Mutating a nanobody against a DUF3783 domain-containing protein

The binder covers a mostly helical surface, with an adjoining strand, on the DUF3783 domain-containing protein from an Oscillospiraceae bacterium. All structures and outcomes here are predictions from a model, and none has been checked by experiment.

Target sequence: MKSHIRTIVTPKILFYGIEPGSPKGQALAELCRAQNILWEEVPSHRLGDPLGLLAGLSGFSPSAAPWEKETPAREAMVFCGLEEKTVRQLLSKMTQQSLQVELKAVMTAHNQKWPFGALLGELEKEHLALHQK

Starting nanobody: QVQLVESGGGLVQAGGSLRLSCAASGSISGIFRMGWYRQAPGKERELVAAIYEDGSTNYADSVKGRFTISRDNAKNTVYLQMNSLKPEDTAVYYCNFKLLYLRGGRWRDEDYWGKGTPVTVSS

Modelled complex:
Amino acid sequence: MKSHIRTIVTPKILFYGIEPGSPKGQALAELCRAQNILWEEVPSHRLGDPLGLLAGLSGFSPSAAPWEKETPAREAMVFCGLEEKTVRQLLSKMTQQSLQVELKAVMTAHNQKWPFGALLGELEKEHLALHQK
Amino acid sequence: QVQLVESGGGLVQAGGSLRLSCAASGSISGIFRMGWYRQAPGKERELVAAIYEDGSTNYADSVKGRFTISRDNAKNTVYLQMNSLKPEDTAVYYCNFKLLYLRGGRWRDEDYWGKGTPVTVSS
Repeated sequence: MKSHIRTIVTPKILFYGIEPGSPKGQALAELCRAQNILWEEVPSHRLGDPLGLLAGLSGFSPSAAPWEKETPAREAMVFCGLEEKTVRQLLSKMTQQSLQVELKAVMTAHNQKWPFGALLGELEKEHLALHQK
Repeated sequence: QVQLVESGGGLVQAGGSLRLSCAASGSISGIFRMGWYRQAPGKERELVAAIYEDGSTNYADSVKGRFTISRDNAKNTVYLQMNSLKPEDTAVYYCNFKLLYLRGGRWRDEDYWGKGTPVTVSS
């Protein structure tokens, strides 16, 4: 009998643009801790790394060069390997505490190979297109 | 397209009661919060009461103990029982449903608002 060896995704949330020591960062960390959700802030020097690497997937390597493109300013959350029900509950509790993060994306098989900064850029473009009036 | 329709407003004497209702038309899913806001002339819209999909509630301090929010999920309807009404409760009351859903790899929220139902509390 052959066993299947597969990449294990440790469920986590990647935050961007939210200072961990700030009141908002501490409140978000407490919500994650209360739900037993792993989380980390992605520092600007890792924006060149693939999303899959930051999420803990095997088969990805760190960027060979620092991220030199424009750095988006908008706060973001990227949900990696989390069940929809779990994310829904977290987002509901964020709303109850008046915690708002405008860019909220899910890691997919397609976008996990993108540099994190490229994902943020796409989210920002989409956000602007939806909210320009 | 979801439409929200409020009813139950009107003129009432101080100390009286009113029951507001708000129903959503059409098929709707993803509601995680139903709520009531109010806006008096010259003031900003303020939250009065909210009920979340897990059953938890939140009330403005000014209405605690006097107002009760409840819902009927089968009818996509939210209610506000307003007791011991005061002249300062005079406002247009707005129903709000917040939806939370996943689409295209993005988590999104949407607000739907009713047109408002006036409540006047005379002294």

Positions are numbered sequentially along each chain, not by an antibody scheme. Every mutation is in the binder, and each variant is compared with the current lead, initially the starting nanobody.

What happens with D to P at position 54, in CDR2? The variant is a far poorer predicted binder. The aspartate only grazes target K93 and Q96, yet with proline the binder has no reliable pose. Proline's rigid backbone may distort the loop.

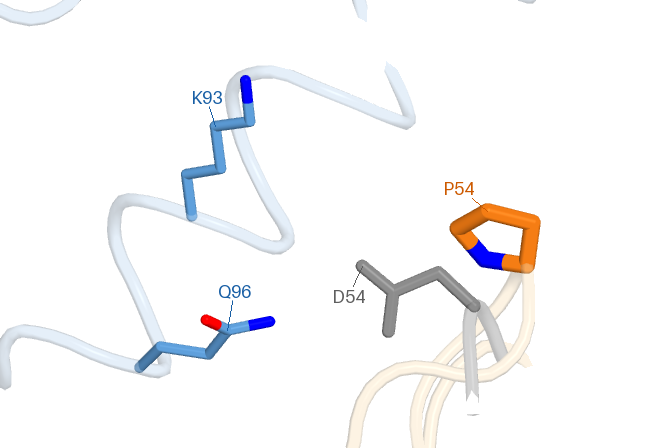
D to P at position 54 near target K93 and Q96, with the old side chain gray, the new one orange and target residues blue. Dashes in these pictures mark polar contacts in a single prediction; the description keeps to bonds found in a majority of the models.

How about E to D at position 53, in CDR2, with R to G at position 106, in CDR3? This pair makes a much poorer predicted binder, with no dependable placement. Binder E53 forms a salt bridge with target R88, while binder R106 forms one with target E126 and lies against A105 and L123. Shortening the first side chain and removing the second could disrupt both bridges, but their effects cannot be separated.

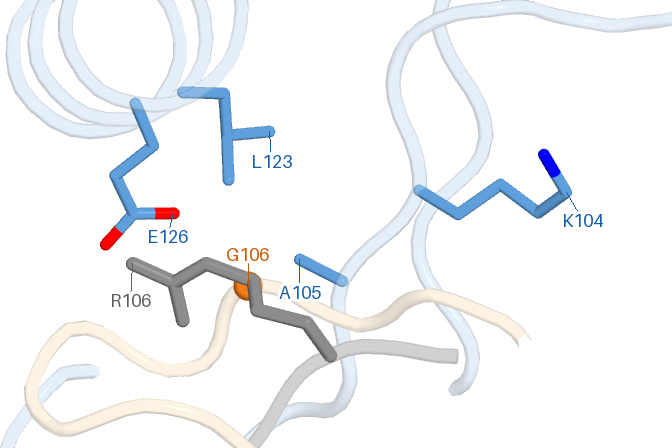
R to G at position 106, with target K104, A105, L123 and E126.

What does Y to W at position 101, in CDR3, do? It gives a far poorer predicted binder. The tyrosine merely brushes target R88, so its contacts do not explain why the variant finds no convincing pose. The larger ring might disturb the loop's shape.

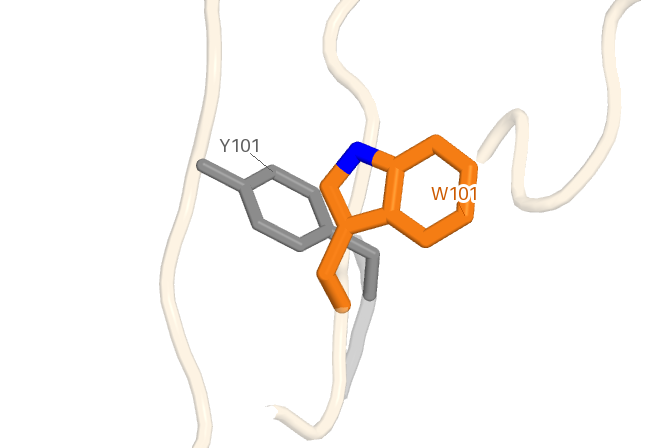
Y to W at position 101, with no target residue close enough to draw.

What about R to T at position 33, in CDR1, with R to Y at position 108, in CDR3? The result is a better predicted binder and becomes the current lead. Binder R33 has no consistent target contact, and threonine just reaches target T95. At 108, a salt bridge to target E126 gives way to a hydrogen bond with it, plus packing against E126 and L130. Tyrosine may suit this mixed polar and nonpolar patch, though either mutation could supply the gain.

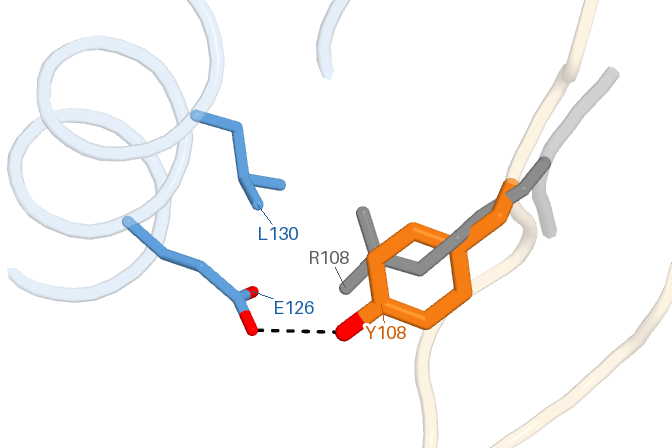
R to Y at position 108, with target E126 and L130.

How does S to N at position 56, in CDR2, fare? It yields a better predicted binder and is carried forward. Both serine and asparagine hydrogen bond to target Q96, so the contacts leave the gain unexplained.

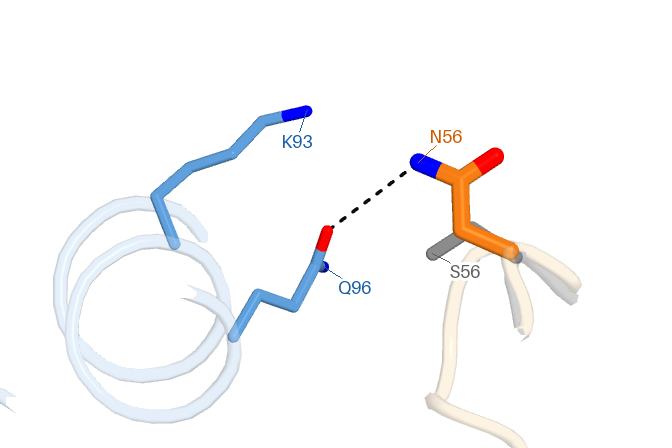
S to N at position 56, with target K93 and Q96.

What comes of D to L at position 54? This is a poorer predicted binder. In the current lead, binder D54 forms a salt bridge with target K93 and a hydrogen bond with Q96. Leucine can make neither and keeps no lasting contact, suggesting that this site prefers an acidic side chain.

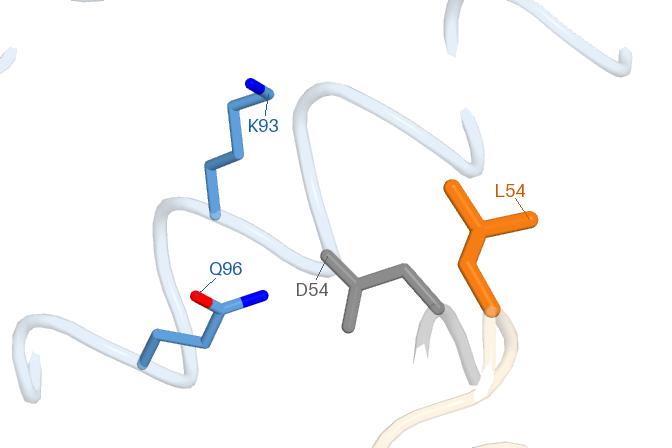
D to L at position 54, with target K93 and Q96.

And W to D at position 107, in CDR3? The variant is a far poorer predicted binder. The tryptophan rests against target F79, E84, V87, R88, L91 and K104, and its backbone hydrogen bonds to that of K104. With aspartate, no trustworthy pose emerges, probably because a small charged group cannot fill this largely nonpolar site.

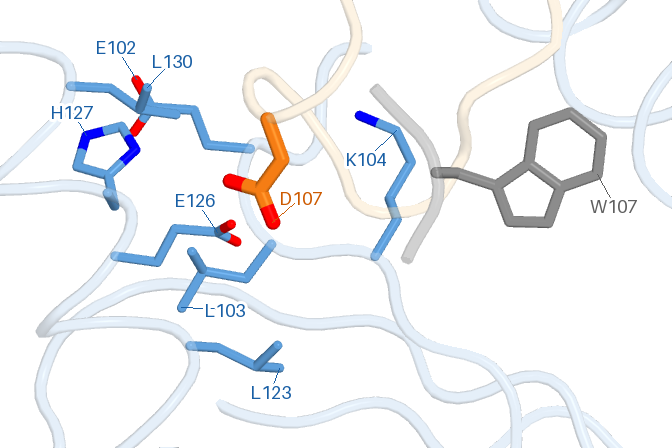
W to D at position 107, laid onto the earlier design's pose, with target E102, L103, K104, L123, E126, H127 and L130.

What follows from Y to I at position 52, in CDR2, with G to D at position 105, in CDR3? The variant is about as good a predicted binder, and the current lead stays. Isoleucine extends the tyrosine's packing on target Q96 to S92 and T95. Aspartate keeps the backbone bond to target V106 and adds a hydrogen bond to N111. Losses elsewhere may offset these gains, including hydrogen bonds from binder D54 to target Q96 and from binder D109 to target Q100.

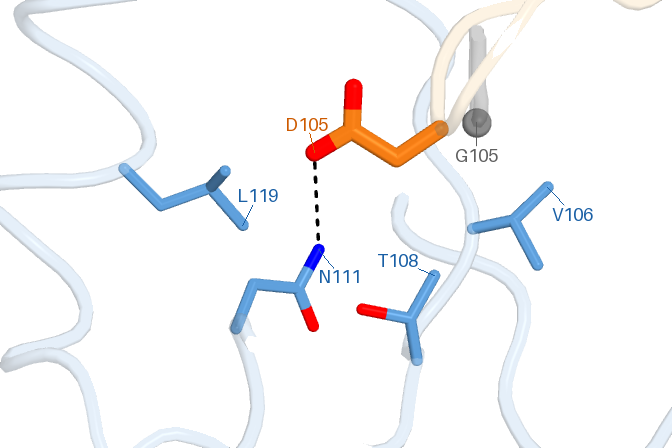
G to D at position 105, with target V106, T108, N111 and L119.

How does L to W at position 102, in CDR3, turn out? A much poorer predicted binder results. Leucine lies against target E84, whereas tryptophan meets target V106 instead. Binder D109 loses its bond to target Q100, but that also happens in the previous variant without a net penalty. The bulky ring may simply fit badly here.

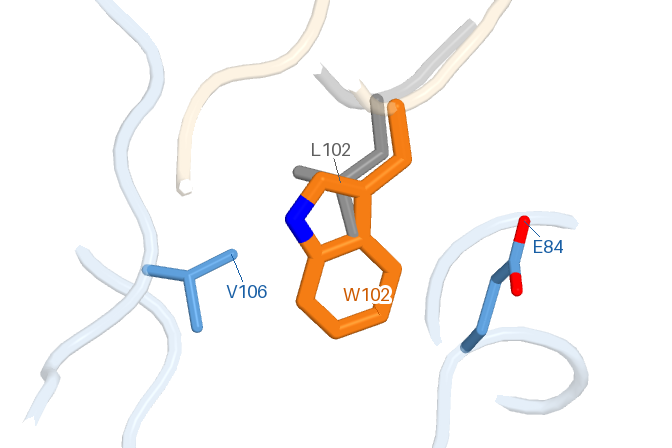
L to W at position 102, with target E84 and V106.

What happens with D to N at position 54 and R to L at position 106? Together they make a far poorer predicted binder that lacks a credible pose. Each removes a charge used in a salt bridge, from binder D54 to target K93 and from binder R106 to target E126. Either loss, or both, could be responsible.

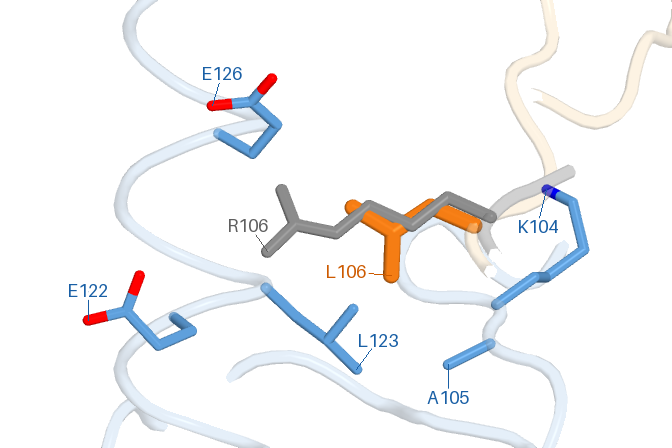
R to L at position 106, with target K104, A105, E122, L123 and E126.

What about W to F at position 107? It is a comparable predicted binder and is not kept. Phenylalanine retains target F79, V87 and K104, including the backbone bond, and trades E84, R88 and L91 for V106. Set beside the aspartate result, this suggests that a large nonpolar ring matters more than tryptophan specifically.

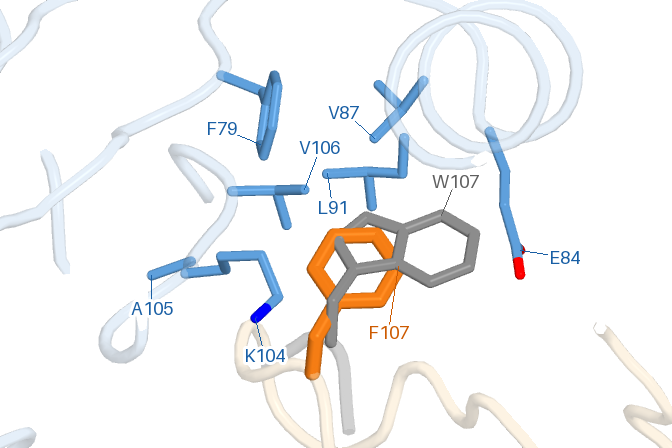
W to F at position 107, with target F79, E84, V87, L91, K104, A105 and V106.

What does T to S at position 33 do? The predicted binder is neither better nor poorer, so threonine stays. Its faint contact with target T95 disappears, while binder F32 shifts from target L91 to T95. The threonine's methyl group appears to contribute little.

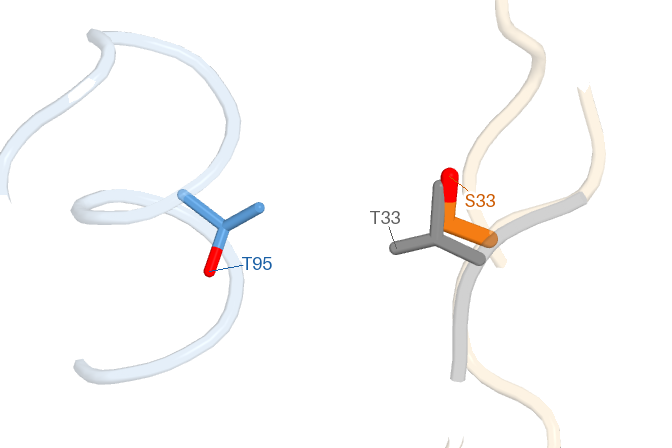
T to S at position 33, with target T95.

How about L to M at position 100, in CDR3? This makes a similar predicted binder, and the current lead is unchanged. Methionine still meets target L91 but loses leucine's packing and backbone hydrogen bond with R88. Among other shifts, binder I31 moves against target R88 and L91, which may compensate.

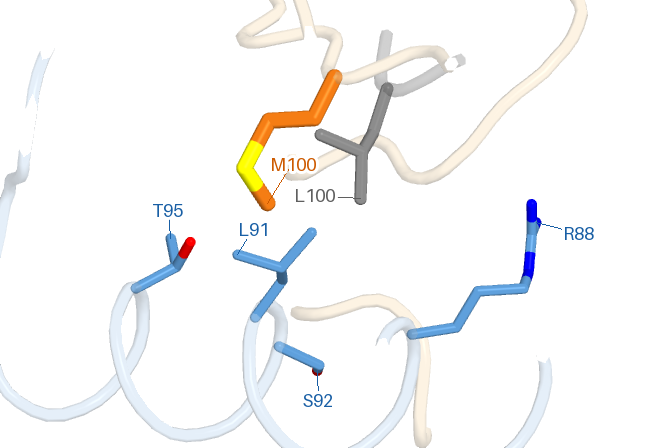
L to M at position 100, with target R88, L91, S92 and T95.

What comes of Y to F at position 52? The variant is a roughly equal predicted binder and is not carried forward. The ring stays on target Q96 and also reaches T95, while binder N58 gains a hydrogen bond to the backbone of target Q96. The tyrosine's hydroxyl seems dispensable.

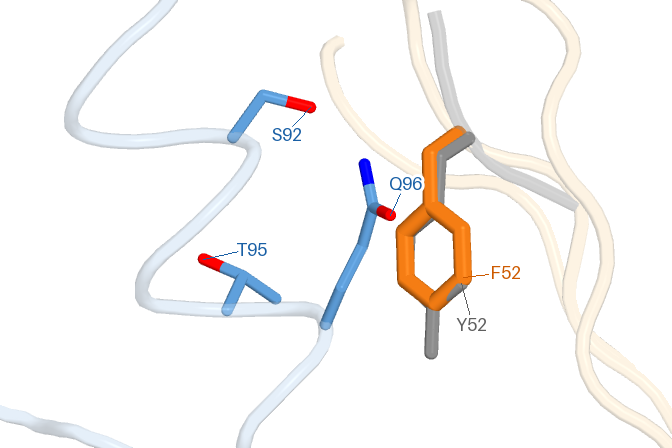
Y to F at position 52, with target S92, T95 and Q96.

How does F to N at position 32, in CDR1, fare? It is a better predicted binder and becomes the current lead. Phenylalanine lies against target L91 and S92, whereas asparagine gives up L91 and both touches and hydrogen bonds to S92. Binder E53 also gains a hydrogen bond to target S92, although binder D109 loses its bond to target Q100. Polar partners probably suit the serine's hydroxyl better than a ring does.

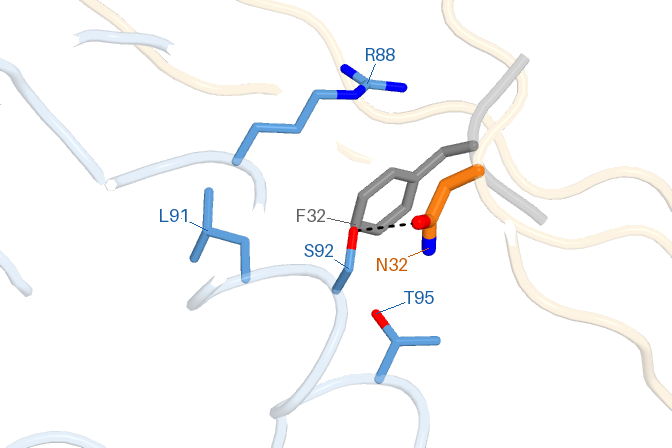
F to N at position 32, with target R88, L91, S92 and T95.

Which design is best overall? This last lead is a far better predicted binder than the start, with a confidently modelled interface. It carries F to N at position 32, R to T at position 33, S to N at position 56 and R to Y at position 108.

Final nanobody: QVQLVESGGGLVQAGGSLRLSCAASGSISGINTMGWYRQAPGKERELVAAIYEDGNTNYADSVKGRFTISRDNAKNTVYLQMNSLKPEDTAVYYCNFKLLYLRGGRWYDEDYWGKGTPVTVSS

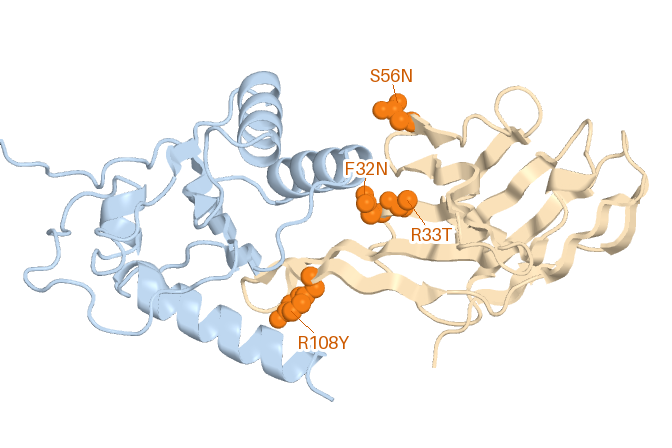
The final complex, with the target pale blue, the binder pale orange and side chains that differ from the start as orange spheres.

What does this target want from a binder? The predictions favor an aromatic ring, W or F, at binder position 107 against target F79 and V87, with CDR3 backbone bonds to target K104 and V106. Nearby, they favor L or M at binder position 100 against target L91, and leucine at 102.

Around this core, the favored design pairs opposite charges: binder E53 with target R88, binder D54 with target K93, and binder R106 with target E126, although positions 53 and 106 are never mutated alone. Asparagines at binder positions 32 and 56 hydrogen bond to target S92 and Q96, and binder Y108, introduced alongside T33, covers target E126 and L130. Binder positions 33, 52 and 105 appear to allow some variation.

The predictions argue against proline or leucine at binder position 54, tryptophan at 101 or 102, aspartate at 107, and paired mutations that disturb the salt bridges.